The target was a tetratricopeptide repeat protein from Glaesserella parasuis: MTLRKTLLSTLLLSFAIASNVYAETAEEKFNRAYQYIEQENYQVAFPLFKELAEQGVAQAQAILGLMYKEGDGVKQNYHQAFKWFQKAAEQGDKNAQLYLGFMYYDGEGVRQDYHQAAKWFQKAAEQGDVMAQNNLGVMYSDGQSVRQDYHQAVKWYQKRRNKGTHRLNLI

The starting design was a 71-residue minibinder: MDERELIRRIRGMSLEEMEEVAEELLELFNRALAPAFGADDEARRERWATRKLLAKVQFLIDLRRDREASA

Folding the sequences together gives this model.
Amino acid sequence: MTLRKTLLSTLLLSFAIASNVYAETAEEKFNRAYQYIEQENYQVAFPLFKELAEQGVAQAQAILGLMYKEGDGVKQNYHQAFKWFQKAAEQGDKNAQLYLGFMYYDGEGVRQDYHQAAKWFQKAAEQGDVMAQNNLGVMYSDGQSVRQDYHQAVKWYQKRRNKGTHRLNLI
Amino acid sequence: MDERELIRRIRGMSLEEMEEVAEELLELFNRALAPAFGADDEARRERWATRKLLAKVQFLIDLRRDREASA
Repeated sequence: MTLRKTLLSTLLLSFAIASNVYAETAEEKFNRAYQYIEQENYQVAFPLFKELAEQGVAQAQAILGLMYKEGDGVKQNYHQAFKWFQKAAEQGDKNAQLYLGFMYYDGEGVRQDYHQAAKWFQKAAEQGDVMAQNNLGVMYSDGQSVRQDYHQAVKWYQKRRNKGTHRLNLI
Repeated sequence: MDERELIRRIRGMSLEEMEEVAEELLELFNRALAPAFGADDEARRERWATRKLLAKVQFLIDLRRDREASA
């Protein structure tokens, strides 16, 4: 009985170790890749995020999109940035939806399209993304791809405002 | 100060300080909105650059928040 319980405990521990210690989890790899970003070691971070993005991790897809857009650890490539942001945005990643909006607005990696920019900004804004709400307000105010509409502009600026504490200085 | 040095300094901040920076950038963006209606191309480009900077800062905040929550 005691030997059998010891063997079962050892087997369960070995299984847990093989699952968690010898095989790096996606979360552990993400944390390791993130630490390299914090050290500005983009060349080491890039292949790690690429692996995670290929596995479907939405936040890694968004980071990979940004790395391609900025040329961080990889040669700058707006087409690749657009493709990876699109994958992450389709999974609901707010930052990817925001950047997809910027890329359509500027025509980076995709043909410029203000209607698509507004649609992606709206998806991010509906998730409470403050920057997307502001960008929609600008687009309605300027009349780019949407009818100029100061009521809509005010509405989106007010929606992102949660009580507006504007007293802080950036200095 | 160039953008690279600014981002480096922001990375060295606490999450609370980063959020304060983001709020101040948002306020600057909101104050710049009215001149953009007047169609000065320089002001429009500066306002757009400010939006891109704020978006990058918010991306860094979201990453930091997610890592601290999962730690």

The site lay mostly on the target's helices. Along binder helix 3, W48 rested against target F102, Y105 and F121, and F59 against target A62, I63, L66, N95 and Y99. Basic residues on the same helix paired with target E27, E38, E70, D106 and D142. All structures and changes in binding were computed, not measured in the lab.

Trial 1 made F29I/L33A in the binder. F29, in helix 2, had touched target N134 and V138, and the loop residue L33 target V138 and Y157. The pair came out ahead in the prediction and became the parent. I29 only grazed N134 and A33 had no steady partner, but binder W48 and A55 gained contacts with target V138 and M131, respectively. Smaller side chains may have let helix 3 settle better.

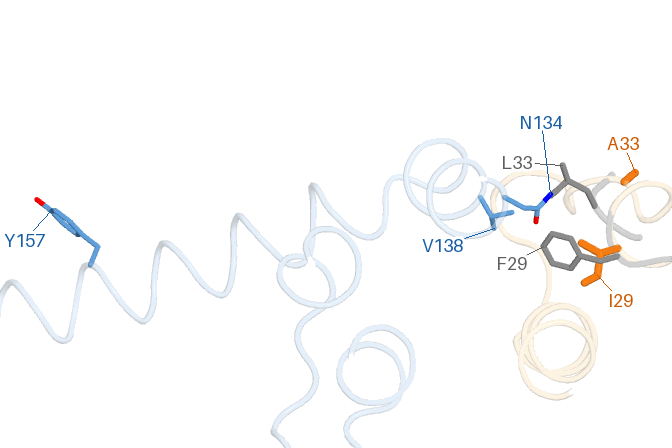
F29I/L33A is shown with old side chains in gray, new ones in orange, and target N134, V138 and Y157 in blue. Dashes in these pictures mark polar contacts in a single prediction; the discussion ignores those that don't recur across predictions.

Trial 2, R47S/K52E/R64V, replaced helix 3 residues that formed salt bridges with target D142, D106 and E38, respectively. It scored below the parent. All three bridges disappeared, and E52 put a negative charge beside D106. This acidic surface probably suited basic partners, though no single mutation could be blamed.

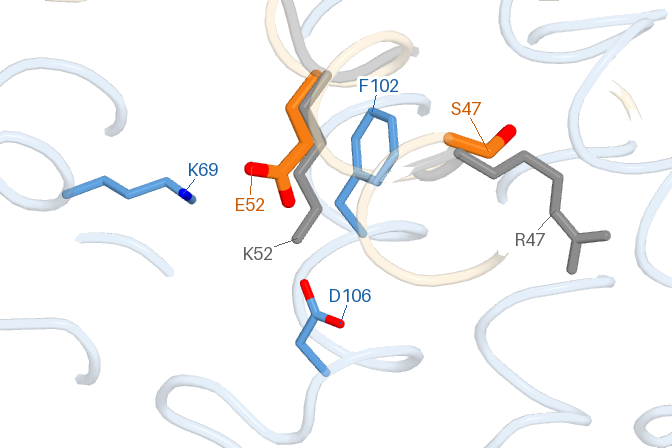
R47S/K52E is shown near target K69, F102 and D106, with the parent laid onto the new pose.

Trial 3 introduced A55V/F59L/D62H into helix 3. A55 had touched target L98, F102 and M131, F59 had occupied the patch around target L66 and Y99, and D62 had hydrogen-bonded to target N95. By the model, this variant was far less likely to bind. It could not be placed with confidence, so no contacts were available to explain the drop.

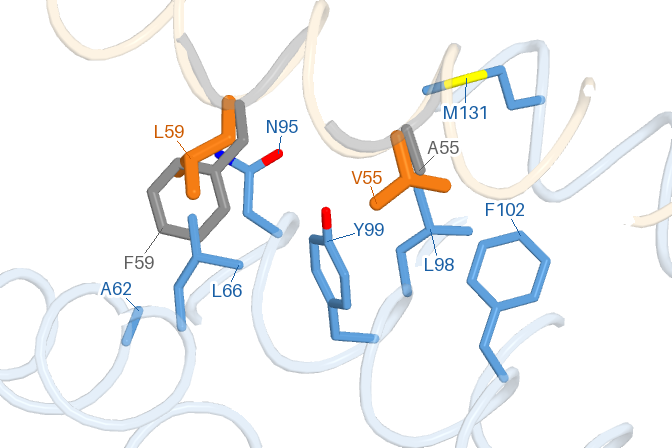
A55V/F59L is laid onto the parent's pose, near target L66, L98, Y99 and F102.

Trial 4 tested R51I in helix 3, where the arginine lay against target F102 and hydrogen-bonded to target N134 and N135. The mutation was computed to be favorable and was carried forward. I51 packed against target F102 and M131, while binder W48 traded a hydrogen bond to target Y105 for one to D106. A compact hydrophobic residue probably suited these nonpolar neighbors better than a charged one.

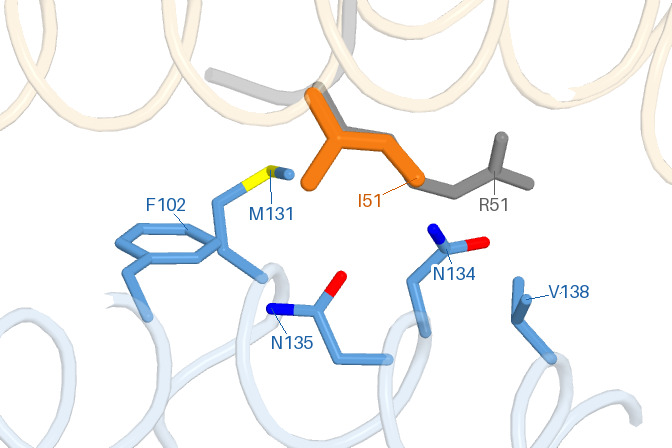
R51I is shown near target F102, M131, N134 and N135, with the earlier binder laid onto the new pose.

Trial 5 combined R44W/L63I in helix 3. R44 had only brushed target D142, while L63 had touched target Q59 and I63. The variant scored level with the parent and was not kept. In a shifted pose, W44 remained marginal and binder I63 exchanged target Q59 for Y34. Gains and losses elsewhere may have cancelled out.

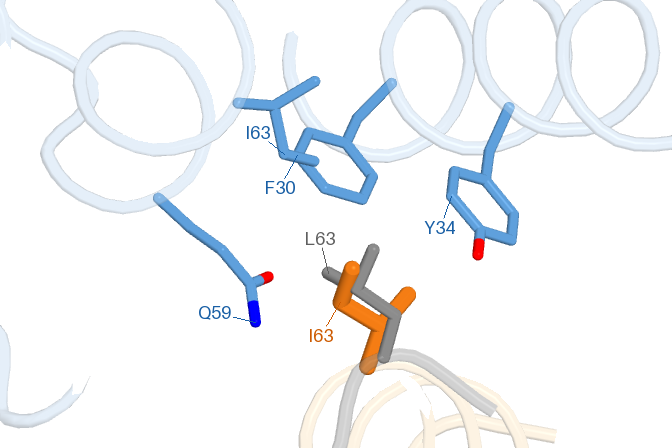
L63I is shown with target F30, Y34, Q59 and I63.

Trial 6 made R67Q near the end of helix 3, where the arginine lay against target F30 and Y34 and hydrogen-bonded to target N31. The calculation disfavored it. Glutamine kept N31 and Y34 but lost F30, suggesting that arginine's reach, or its charge near acidic target residues, was useful.

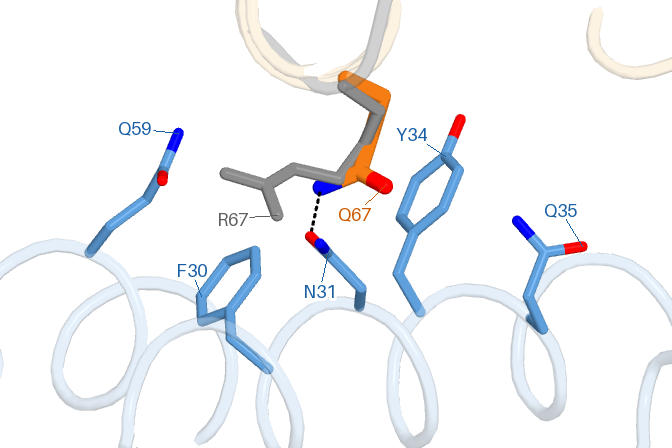
R67Q is shown with target F30, N31, Y34 and Q35.

Trial 7, K56H/R67Q, repeated that mutation and also replaced a helix 3 lysine paired with target E70. It came out behind the parent. H56 touched target L66 and E70 without the salt bridge, and Q67 again lost target F30. Since R67Q was unfavorable alone, the histidine's share was unclear.

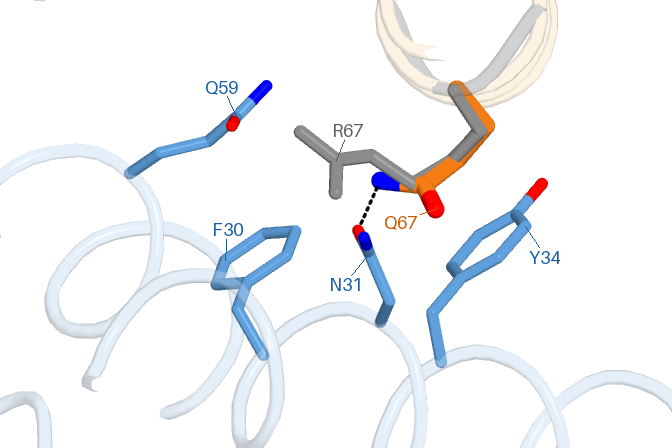
R67Q is shown beside target F30, N31, Y34 and Q59.

Trial 8 tested L26N in helix 2, where the leucine touched target V130. The prediction was essentially unchanged, and the parent stayed. The pose shifted and N26 found no lasting partner, suggesting that the V130 contact contributed little.

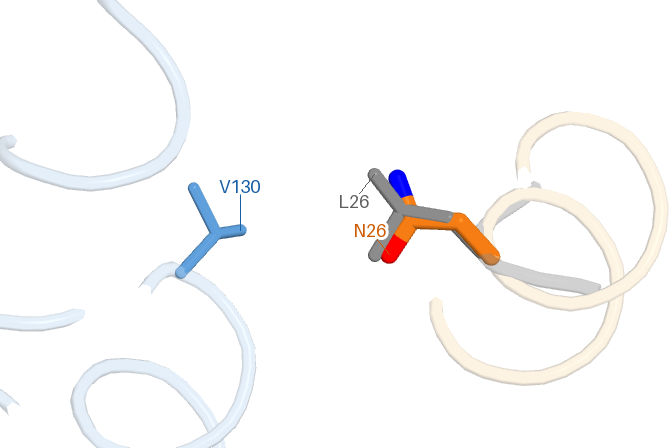
L26N is shown next to target V130.

Trial 9 introduced N30L/A36Y/R67Q. N30, in helix 2, had hydrogen-bonded to target R160, the loop residue A36 had no steady partner, and R67 had met target F30, N31 and Y34. The variant scored far below the parent. Neither L30 nor Y36 engaged the target, while Q67 kept arginine's partners. The drop exceeded that of R67Q alone, possibly reflecting the lost R160 bond.

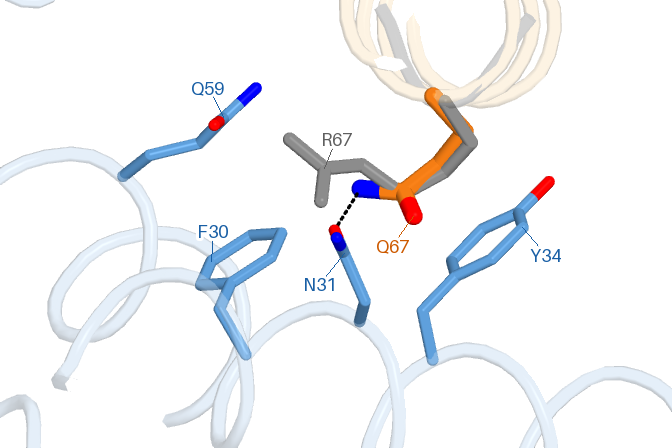
R67Q is shown among target F30, N31, Y34 and Q59.

Trial 10 made E23D/K52Y. E23, in helix 2, had grazed target I171, while K52 had rested on target F102 and formed a salt bridge with D106. The calculation strongly disfavored the pair. D23 remained peripheral. Y52 kept F102 and hydrogen-bonded to D106, while binder W48 lost its own bond to D106 and its contact with target F121. Tyrosine may have disturbed W48 as well as removing a useful charge.

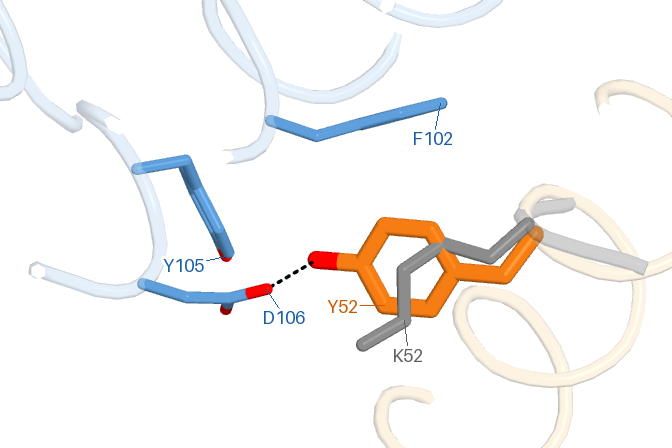
K52Y is shown with target F102, Y105 and D106.

Trial 11 tested A55I, at an alanine that touched target F102. The mutation was computed to be highly unfavorable. I55 reached target L98, Y99, F102 and M131, while binder R64 lost its hydrogen bond to target Y34. The added contacts probably reflected crowding, with a branched side chain in a space suited to a methyl group.

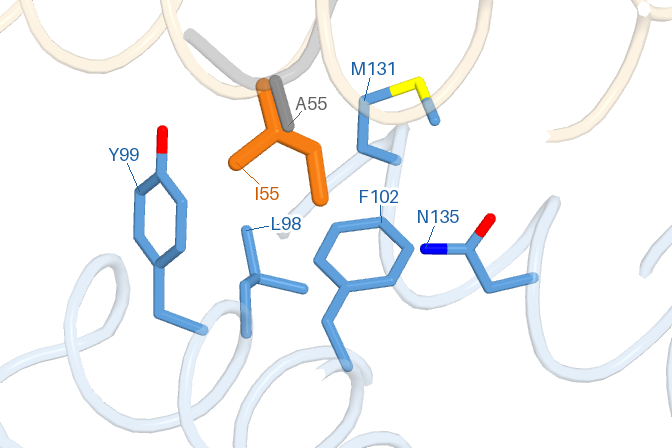
A55I is shown among target L98, Y99, F102 and M131.

Trial 12 combined N30R/W48V. N30 had bonded to target R160, and W48 had lain against target F102, Y105, D106, F121 and N135. The variant came out far behind. The pose shifted, V48 made no stable contact, and R30 brought a positive charge close to R160. Lost aromatic packing and charge repulsion were both plausible causes.

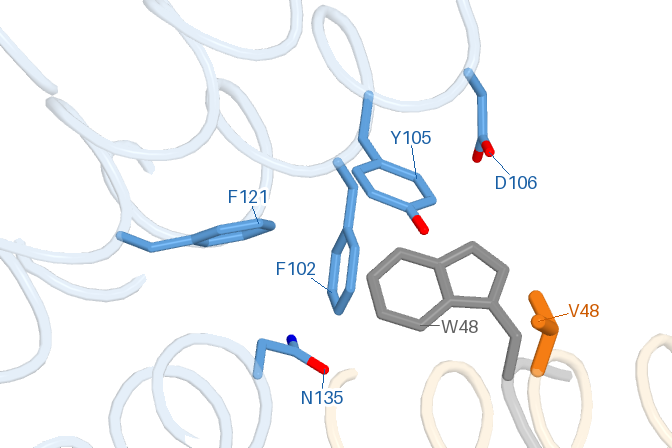
W48V is shown with target F102, Y105, D106 and F121.

Trial 13 made I51T/K56Y. I51 had touched target F102 and M131, while K56 had paired with target E70 and made a backbone hydrogen bond with target Y99. By the model, the variant was less likely to bind. T51 lost M131, and Y56 touched only target L66. Either reduced hydrophobic packing or the missing polar bonds could have been responsible.

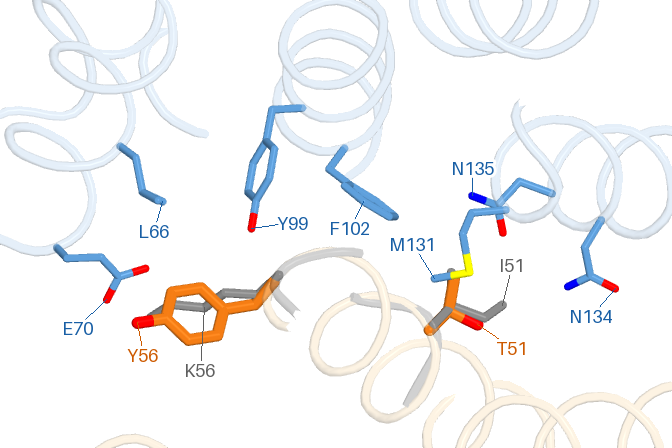
I51T/K56Y is shown near target L66, E70, Y99, F102 and M131.

Trial 14 introduced R11Q/A33M/D62S. R11, in helix 1, had brushed target I37, E38 and Y42. In this parent, A33 touched target Y157 and made a backbone hydrogen bond with it, and D62 bonded to target N95. The combination was strongly disfavored by the calculation. Q11 stayed marginal and S62 kept its bond, but M33 met target V138 instead of Y157. The pose shifted and binder K56 lost target E70, perhaps because of the added bulk in the loop.

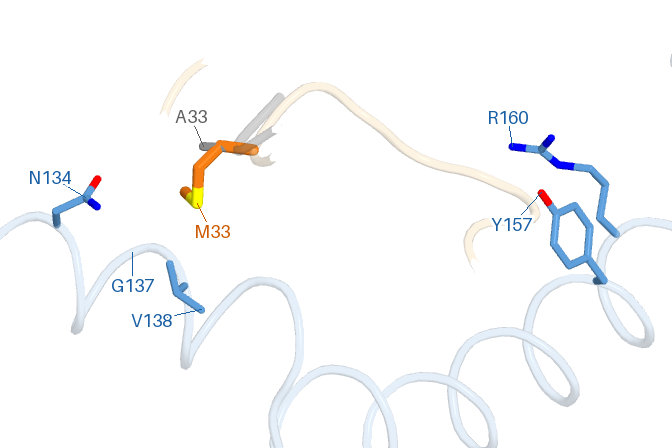
A33M is shown with target N134, V138, Y157 and R160.

Trial 15 made R11Y/L28A/L63I. R11 had only light contacts around target I37, L28 in helix 2 had no steady partner, and L63 had touched target Q59 and I63. The variant scored above the parent and replaced it. Y11 packed against target I37, E38 and E40, A28 stayed off the interface, and binder I63 met target Y34 and I63. The tyrosine's broad ring was a plausible contributor, but its effect was not isolated.

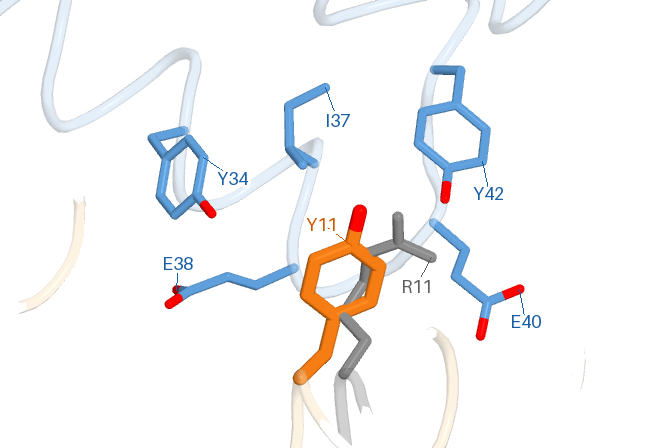
R11Y is shown with target I37, E38, E40 and Y42.

The best design carried R11Y/L28A/F29I/L33A/R51I/L63I, had a confidently modelled interface, and came out far ahead of the start in the prediction: MDERELIRRIYGMSLEEMEEVAEELLEAINRAAAPAFGADDEARRERWATIKLLAKVQFLIDIRRDREASA

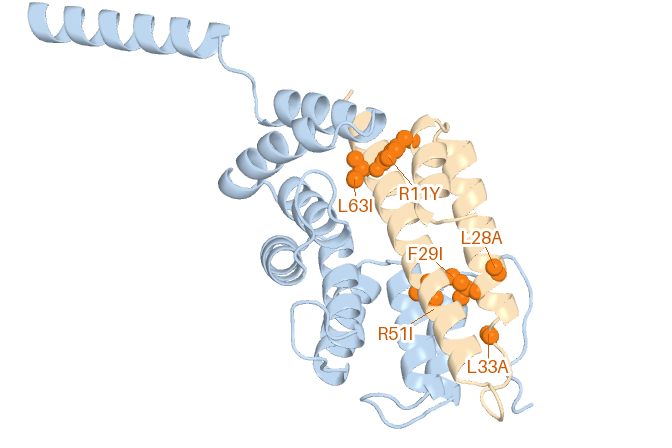
The final complex is shown with the target in pale blue, the binder in pale orange, and the mutated side chains as orange spheres.

Overall, the predictions favored a hydrophobic face on binder helix 3: aromatic W48 and F59, aliphatic I51 against target F102 and M131, and a small residue at 55. Around it, they favored basic K52, K56, R64 and R67 facing target D106, E70 and E38, and a neutral hydrogen-bonding residue at 30 facing target R160. Tyrosine at 11 and smaller residues at 29 and 33 belonged to favorable combinations. Of these positions, only 51, 55 and 67 were tested alone, so the other preferences were less certain. The predictions argued against enlarging A55, shrinking the aromatic anchors, removing salt bridges, or placing like charges beside target D106 and R160.